Student: The target is 7,8-dihydroneopterin aldolase from a Verrucomicrobiota bacterium: MDKITIKDLELDAYIGVTAAERSRPQKVLLTLILERDLGEAGRTDTESATTPYDEVVQAVHDVVAERPRKLIEAMALEIAREILYRRMAVAVTVEVKKFSIPKTKYVSVELHRSL

The starting antibody Fv, numbered sequentially along each chain, is: VH: EVQLVESGPSLVKPSQTLSLTCSVTGDSIRRGRWNWIRKFPGNKLEFMGYISYKGSTYYKPSLKSRISITRDTSKNQYFLQLNSVTAEDTATYYCARLLLDPVYDTYTMDYWGQGTSVTVSS VL: DIQMTQTTSSLSASLGDGITISCRASQDIGGFLNWYQQKPDGTVKLLIYYASTLQSGVPSRFSGSGSGTDYSLTISNLEQEDIATYFCQQGLVEDDTFGGGTKLEIK

Folding the sequences together gives this model.
């Protein structure tokens, strides 16, 4: 399946198990891999035959900003469901990186969902 | 408890603009998604579009050239405008909240208005 | 686009009976199927979501089942208040397509 990658999209999120952690914004990095047929867009050079990348970024921003969350798993799952619901892909992989765990470069969750 | 109430004219002339208001109590329209749905004579329901967090909109493609959904967050109201109406736009119009259920990851319309009947006729 | 079909447009039943209303999707919708009740006065409420999960406040005589493309709403021990039109709706993707409705009458 052909793929579109949006790598390391930087967002501020209210995320963490404790209420104190959730009360302040934290940087997260999101990587999205959208699966869809890109053949028509490649053959026709037509914007309507592909996924508008700015719409994907806006949809993700809206999901992340709507509420605080405890788990990056929940954030990743809701992002995946939004992308599929809006018909932006037939399958999506979402990775969320969080930088709050001592002695690590990051902790991340990656999940895959399809129609 | 969330309540939605539709208001607007019951009769609109062809080629004019249909304008409806949904007044919401018990929840803030600054959160979630807020739909317009219509029911045609003969019981066919049609999703028309929604307005979401920060005012982003989605419109059913067949209506996109004629529809506008806007909001006034200070009044907790959102609005439908449907341009260039014809008799085929005669329907009962509903507003409804669209909710993502986090347990099952499904979108539902869990609260609906009572509906307002609109006839498009000369 | 996903088409939702309710082949039975009207049903008649007696108080105390059980009935089943069918809904078919044009493609596999993975259980993302909701049921709504529209009363004669026009009010609409959610009954069942994700094929079989009862919405809070809905009587247990309502149940939903199905998977893939085929889904059912079952109402047991029919009561007068169950006179309504019942709609299925896919929640998998935008446009949230509805079935054509099944009107329940008590004879």
């Amino acid at each position: 399946m052909d793929k579109i990658t949006i790598k390391d999209l930087e967002l501020d999120a209210y995320i963490g198990v404790t209420a104190a952690e959730r009360s302040r914004p934290q940087k997260v990095l999101l990587t999205l891999i959208l699966e869809r047929d890109l053949g028509e867009a490649g053959r026709t050079d037509t914007e309507s035959a592909t996924t508008p990348y700015d719409e994907v970024v806006q949809a993700v921003h809206d999901v992340v900003a709507e509420r605080p969350r405890k788990l990056i798993e929940a954030m990743a799952l809701e992002i995946a469901r939004e992308i599929l619901y809006r018909r932006m892909a037939v399958a999506v992989t979402v990775e969320v990186k969080k930088f709050s765990i001592p002695k690590t470069k990051y902790v991340s969750v990656e999940l895959h969902r399809s129609l | 408890e969330v309540q939605l109430v539709e208001s607007g004219p019951s009769l609109v002339k062809p080629s004019q603009t249909l304008s409806l208001t949904c007044s919401v109590t018990g929840d803030s329209i600054r959160r979630g998604r807020w739909n317009w749905i219509r029911k045609f004579p003969g019981n066919k329901l049609e999703f028309m579009g929604y307005i979401s967090y920060k005012g982003s909109t989605y419109y059913k493609p067949s209506l996109k050239s004629r529809i506008s959904i806007t909001r006034d967050t200070s009044k907790n109201q959102y609005f439908l405008q449907l341009n260039s109406v014809t008799a085929e736009d005669t329907a009962t119009y509903y507003c409804a909240r669209l909710l993502l259920d986090p347990v099952y990851d499904t979108y539902t319309m869990d609260y609906w208005g009572q509906g307002t009947s609109v006839t498009v006729s000369s | 686009d996903i088409q939702m079909t309710q082949t039975t447009s009207s049903l008649s039943a007696s108080l105390g009976d059980g009935i089943t209303i069918s809904c078919r999707a044009s493609q596999d919708i993975g259980g993302f199927l909701n049921w709504y009740q529209q009363k004669p006065d026009g009010t609409v409420k959610l009954l069942i979501y994700y094929a079989s999960t009862l919405q809070s406040g809905v009587p247990s005589r309502f149940s939903g089942s199905g998977s893939g493309t085929d889904y059912s709403l079952t109402i047991s021990n029919l009561e007068q208040e169950d006179i309504a039109t019942y709609f299925c709706q896919q929640g998998l993707v935008e446009d949230d397509t509805f079935g054509g409705g099944t009107k329940l009458e008590i004879k």

What is the site like?

Tutor: It is mostly helical and highly charged. The heavy chain meets target Asp62, Glu66 and Glu82, the light chain reaches target Arg86, Arg87 and Leu115, and both touch target Arg81 and Tyr85. All structures and binding effects here are computed predictions, not laboratory measurements.

Student: The first step swaps light-chain leucine 92 to isoleucine and glutamate 94 to histidine. The leucine touches target Arg81 and Leu115; the glutamate, target Tyr85, Arg86 and Arg87. Might binding suffer?

Tutor: Yes, far poorer binding is expected. No reliable pose emerges to explain why, and the start remains the working design.

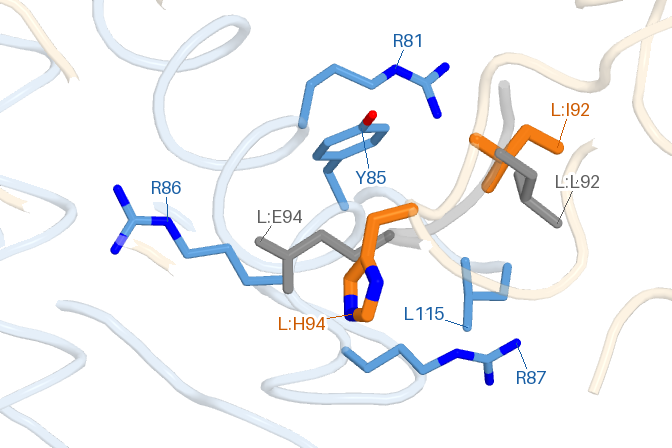
Light-chain leucine 92 to isoleucine and glutamate 94 to histidine, with old side chains gray, new ones orange, and target Arg81, Tyr85 and Arg86 blue. The close-ups each come from a single predicted structure, whose polar contacts are dashed; the text follows the consensus of the predictions, so the two can differ.

Student: Rate heavy-chain leucine 100 to isoleucine with light-chain phenylalanine 32 to tryptophan. The originals rest on target Glu78 and Arg81, respectively.

Tutor: Very harmful, the predictions say, so both are dropped. The tryptophan still meets target Arg81, but the isoleucine leaves Glu78 and only grazes Arg81. Either new shape may fit poorly.

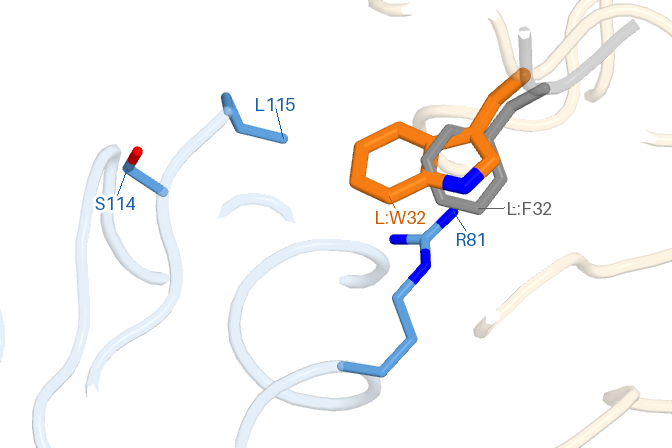
Light-chain phenylalanine 32 to tryptophan, near target Arg81 and Leu115.

Student: Does heavy-chain tyrosine 53 to phenylalanine with light-chain leucine 92 to glycine improve affinity? The tyrosine lies against target Asp62 and Ala65, the leucine against Leu115.

Tutor: No, predicted affinity is far poorer, and neither stays. The pose is uncertain, though glycine might loosen the loop.

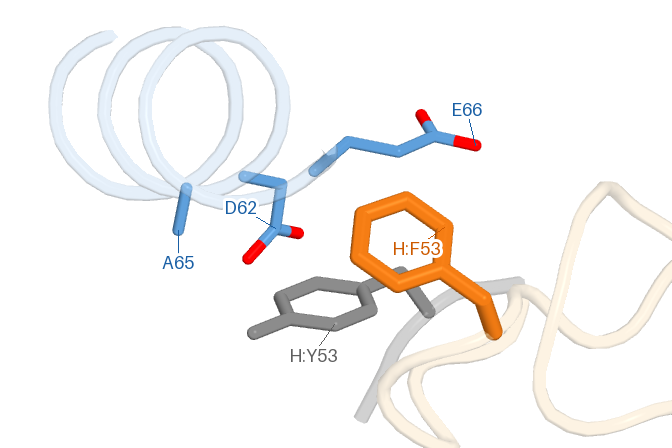
Heavy-chain tyrosine 53 to phenylalanine, overlaid on the earlier pose beside target Asp62 and Ala65.

Student: Is heavy-chain glycine 32 to isoleucine with light-chain glutamate 94 to serine an upgrade? The glycine's backbone hydrogen-bonds to target Glu66, and the glutamate salt-bridges target Arg86.

Tutor: More of a predicted sidegrade, so the working design stands. Backbone bonds to target Glu66 and Tyr85 survive. The salt bridge goes, perhaps offset by new hydrogen bonds from heavy-chain Tyr50 to target Glu82 and Arg86.

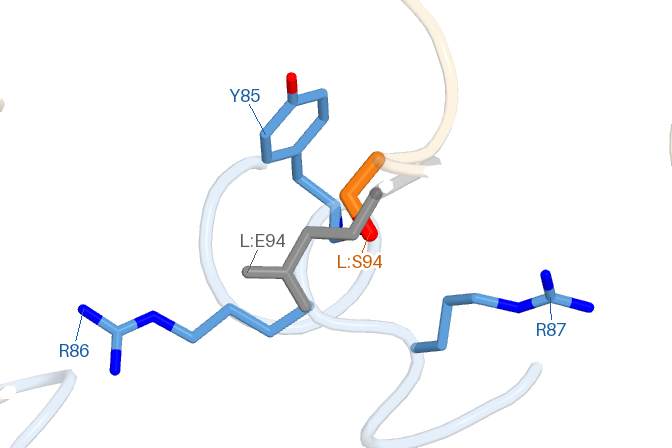
Light-chain glutamate 94 to serine, near target Tyr85, Arg86 and Arg87.

Student: Following light-chain valine 93 to glutamine and glutamate 94 to valine, how does binding compare? The original valine touches target Arg87 and Leu115; the glutamate pairs with Arg86.

Tutor: It is modelled as worse, so neither is kept. The glutamine preserves its position's contacts, but the new valine loses target Arg86. So did serine, so that loss alone seems an insufficient explanation.

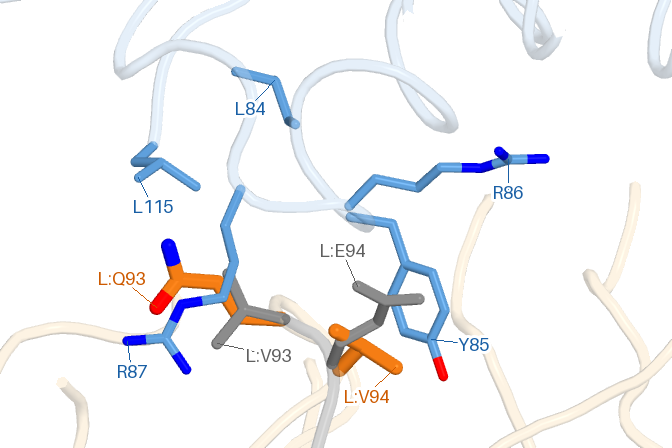
Light-chain valine 93 to glutamine and glutamate 94 to valine, near target Tyr85, Arg87 and Leu115.

Student: Might heavy-chain tyrosine 53 to leucine with light-chain glycine 30 to leucine weaken binding? The tyrosine touches target Asp62 and Ala65; the glycine has no steady partner.

Tutor: No, far better binding is predicted, and this becomes the working design. Light-chain Leu30 settles against target Leu115. Heavy-chain Leu53 only brushes target Glu66, while heavy-chain Ser52 hydrogen-bonds to target Asp62. Added hydrophobic contact, reduced crowding or both may help.

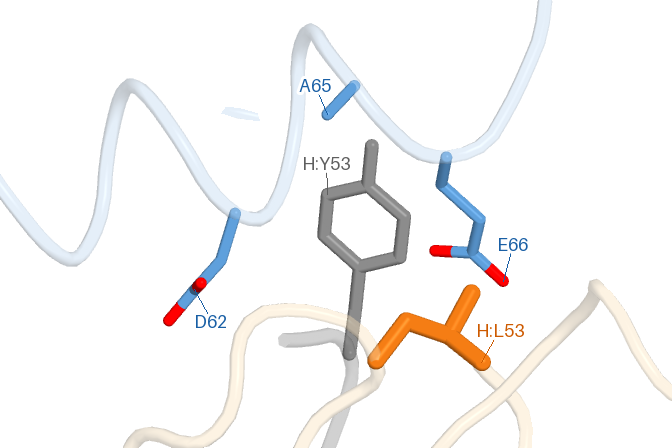
Heavy-chain tyrosine 53 to leucine, near target Asp62, Ala65 and Glu66.

Student: Rate heavy-chain serine 56 to methionine and tyrosine 107 to arginine, plus light-chain phenylalanine 32 to leucine. On the target, the serine hydrogen-bonds to Asp62, the tyrosine to Glu82, and both rings touch Arg81.

Tutor: Very harmful, by prediction, so none stays. There is no dependable pose, but removing both rings may strip the packing around target Arg81.

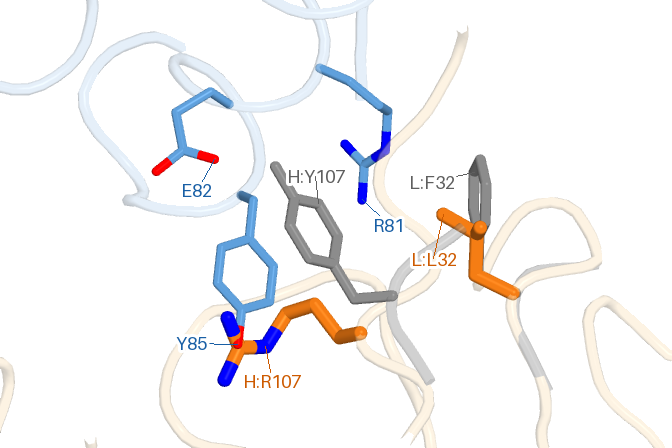
Heavy-chain tyrosine 107 to arginine and light-chain phenylalanine 32 to leucine, overlaid on the earlier pose beside target Arg81 and Glu82.

Student: Does heavy-chain arginine 33 to tryptophan with tyrosine 107 to arginine improve affinity? Both originals bond to target Glu82, and the tyrosine also lies against Arg81 and Tyr85.

Tutor: No, computed affinity is far poorer, and both are discarded. No pose is trustworthy; plausibly, target Glu82 needs its original partners.

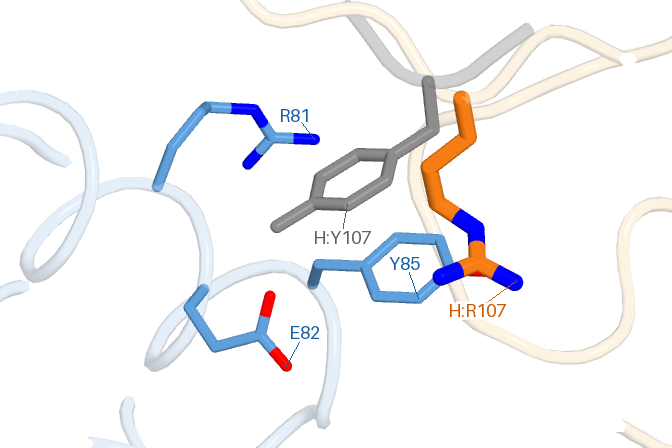
Heavy-chain tyrosine 107 to arginine, overlaid on the earlier pose beside target Arg81, Glu82 and Tyr85.

Student: Is heavy-chain tyrosine 107 to isoleucine, with light-chain phenylalanine 32 to asparagine and aspartate 96 to tyrosine, an upgrade? Together the originals contact target Arg81, Glu82 and Tyr85.

Tutor: No, a large predicted downgrade, leaving the working design unchanged. The placement is unresolved, though losing the same two rings may matter again.

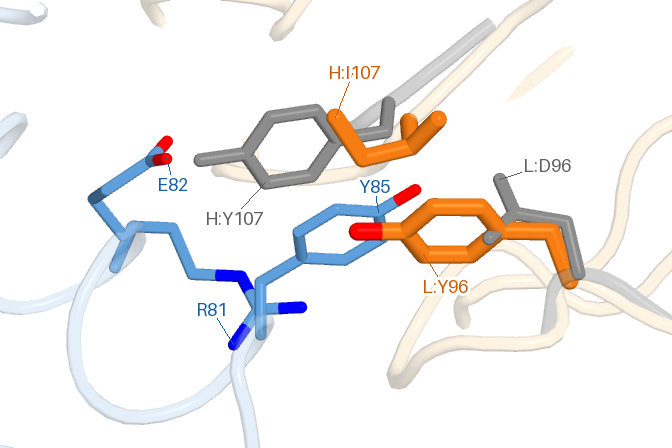
Heavy-chain tyrosine 107 to isoleucine and light-chain aspartate 96 to tyrosine, overlaid on the earlier pose beside target Glu82 and Tyr85.

Student: How does binding compare after heavy-chain arginine 31 to glutamine and glycine 32 to threonine, plus light-chain leucine 92 to tyrosine? The originals sit by target Arg67, Glu66 and Leu115, respectively.

Tutor: It is predicted to be far worse, so none is kept. The tyrosine retains the leucine's contacts, but neither new heavy-chain residue steadily touches the target. Light-chain Leu30 loses target Leu115, possibly displaced by the ring.

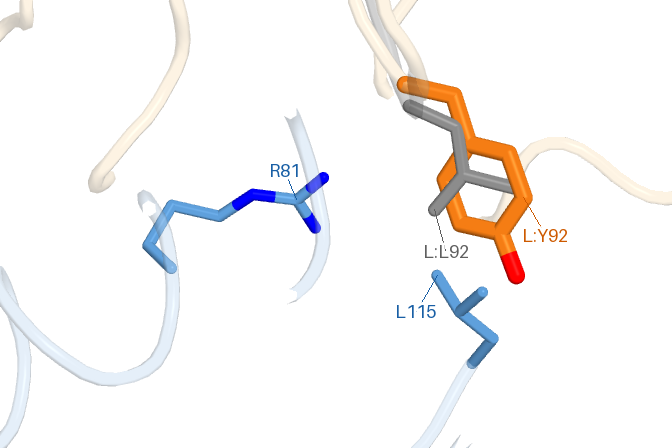
Light-chain leucine 92 to tyrosine, near target Arg81 and Leu115.

Student: Might heavy-chain arginine 30 to proline and arginine 31 to histidine weaken binding? The first grazes target Glu66; the second sits near the like-charged target Arg67.

Tutor: No, similar binding is expected, and the working design stands. The proline has no steady contact, and the histidine skims target Glu66. That glutamate trades its bond to heavy-chain Gly32 for a salt bridge with heavy-chain Arg33, perhaps an even exchange.

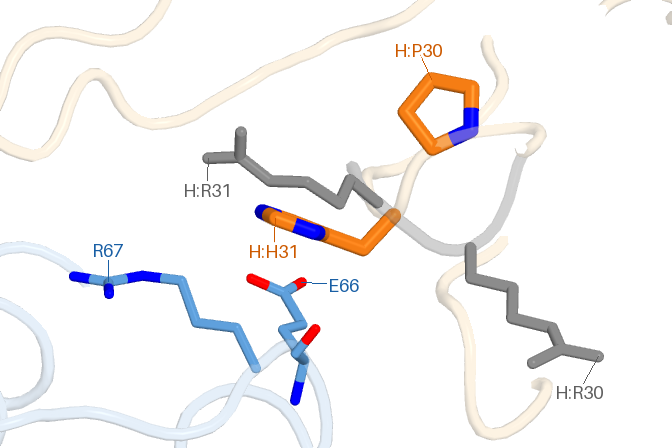
Heavy-chain arginine 30 to proline and arginine 31 to histidine, near target Glu66 and Arg67.

Student: Rate heavy-chain leucine 100 to phenylalanine and aspartate 105 to glutamate, with light-chain glycine 91 to alanine. On the target, the leucine touches Glu78, the aspartate Leu77 and Arg81, and the glycine Arg81.

Tutor: Beneficial, by prediction, and all three carry forward. The phenylalanine spans target Leu77, Glu78 and Arg81, the glutamate salt-bridges target Arg113, and the alanine keeps the backbone bond to Arg81. Greater reach probably helps, though no swap is isolated.

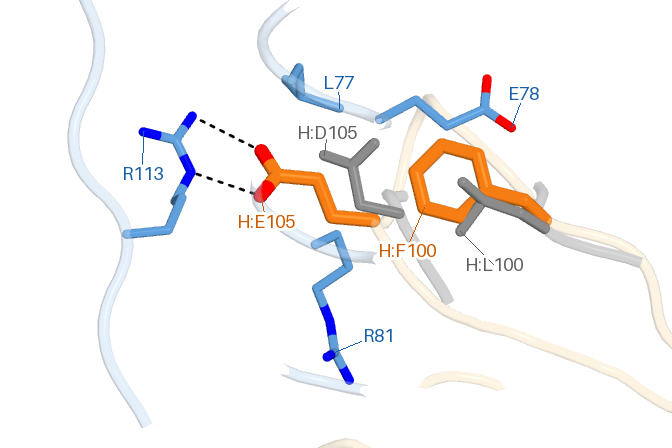
Heavy-chain leucine 100 to phenylalanine and aspartate 105 to glutamate, near target Leu77, Arg81 and Arg113.

Student: Does affinity improve with heavy-chain serine 52 to methionine and leucine 53 to alanine, plus light-chain aspartate 96 to proline? The serine grazes target Asp62, the leucine touches Glu66, and the aspartate hydrogen-bonds to Tyr85.

Tutor: Yes, predicted affinity is better, and all three join the working design. The methionine lies along target Asp62 and Glu66; the alanine touches Ala65 and bonds through its backbone to Glu66. That closer fit may outweigh the proline's faint contact with target Tyr85.

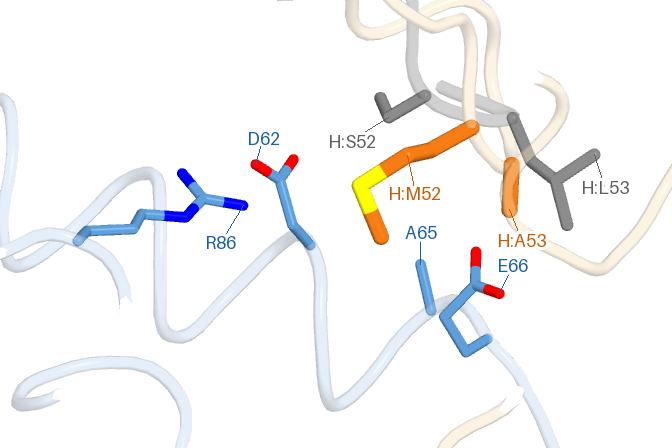
Heavy-chain serine 52 to methionine and leucine 53 to alanine, near target Asp62, Ala65 and Glu66.

Student: Is heavy-chain glycine 32 to histidine, with light-chain leucine 92 to glutamine and valine 93 to tyrosine, an upgrade? On the target, the glycine meets Glu66, the leucine Arg81 and Leu115, and the valine Arg87 and Leu115.

Tutor: No, a predicted downgrade, so none stays. The tyrosine adds contact with target Tyr85, but the histidine and glutamine lose backbone bonds to target Glu66 and Arg81. Thinner packing on target Leu115 may contribute.

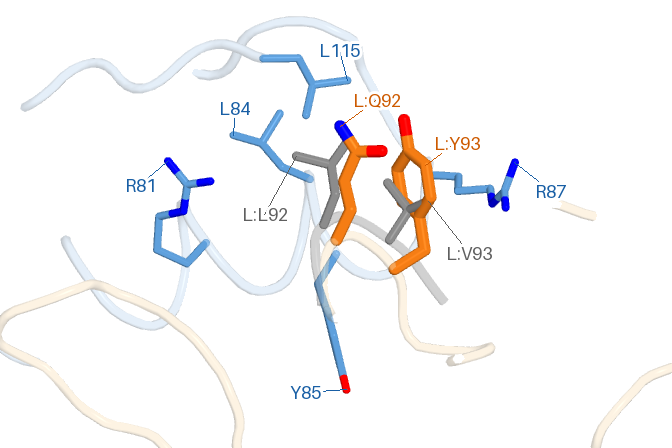
Light-chain leucine 92 to glutamine and valine 93 to tyrosine, near target Arg81, Tyr85 and Leu115.

Student: How does binding compare after heavy-chain glutamate 105 to valine and light-chain leucine 92 to aspartate? The glutamate pairs with target Arg113, and the leucine covers Leu115.

Tutor: It is modelled as far worse, and both are dropped. The valine touches target Leu77 and Arg81, and the aspartate salt-bridges Arg87, apparently too little to replace the Arg113 and Leu115 contacts.

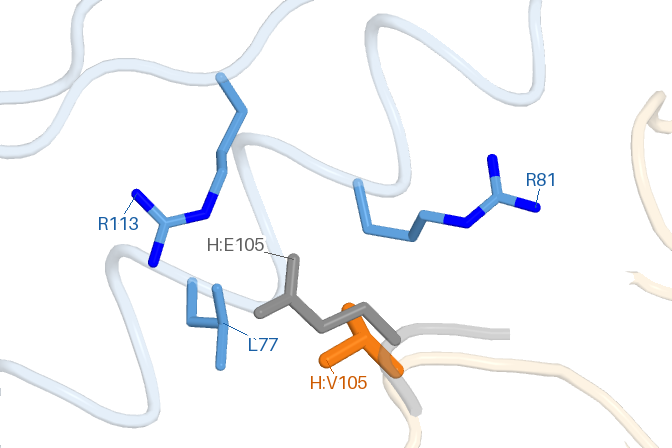
Heavy-chain glutamate 105 to valine, near target Leu77, Arg81 and Arg113.

Student: Which design is best overall?

Tutor: This one, predicted to bind far better than the start: VH: EVQLVESGPSLVKPSQTLSLTCSVTGDSIRRGRWNWIRKFPGNKLEFMGYIMAKGSTYYKPSLKSRISITRDTSKNQYFLQLNSVTAEDTATYYCARLLFDPVYETYTMDYWGQGTSVTVSS VL: DIQMTQTTSSLSASLGDGITISCRASQDILGFLNWYQQKPDGTVKLLIYYASTLQSGVPSRFSGSGSGTDYSLTISNLEQEDIATYFCQQALVEDPTFGGGTKLEIK

It carries heavy-chain Met52, Ala53, Phe100 and Glu105, with light-chain Leu30, Ala91 and Pro96.

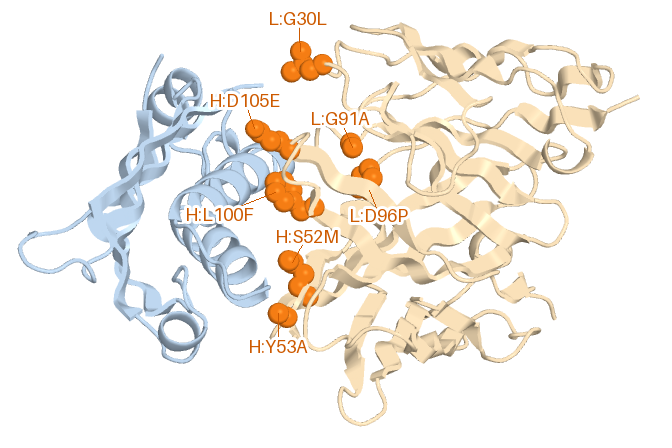
The final complex, with the target pale blue, the binder pale orange and changed side chains as orange spheres.

Student: What does this target want from a binder?

Tutor: At the centre, the predictions favor aromatic rings around target Arg81, from heavy-chain Phe100 and Tyr107 and light-chain Phe32. Heavy-chain Arg33 and Tyr107 partner target Glu82, while the backbones of light-chain residues 91, 92 and 94 hold target Arg81 and Tyr85.

At the edges, they favor light-chain leucines 30 and 92 against target Leu115, a long acidic side chain at heavy-chain 105 for target Arg113, and flexible heavy-chain Met52 beside small Ala53 along target Asp62, Ala65 and Glu66.

They argue against replacing heavy-chain Tyr107 or light-chain Phe32 or Leu92, since every step doing so lowers predicted binding. The swaps always come in groups, however, so each single-position preference remains an inference.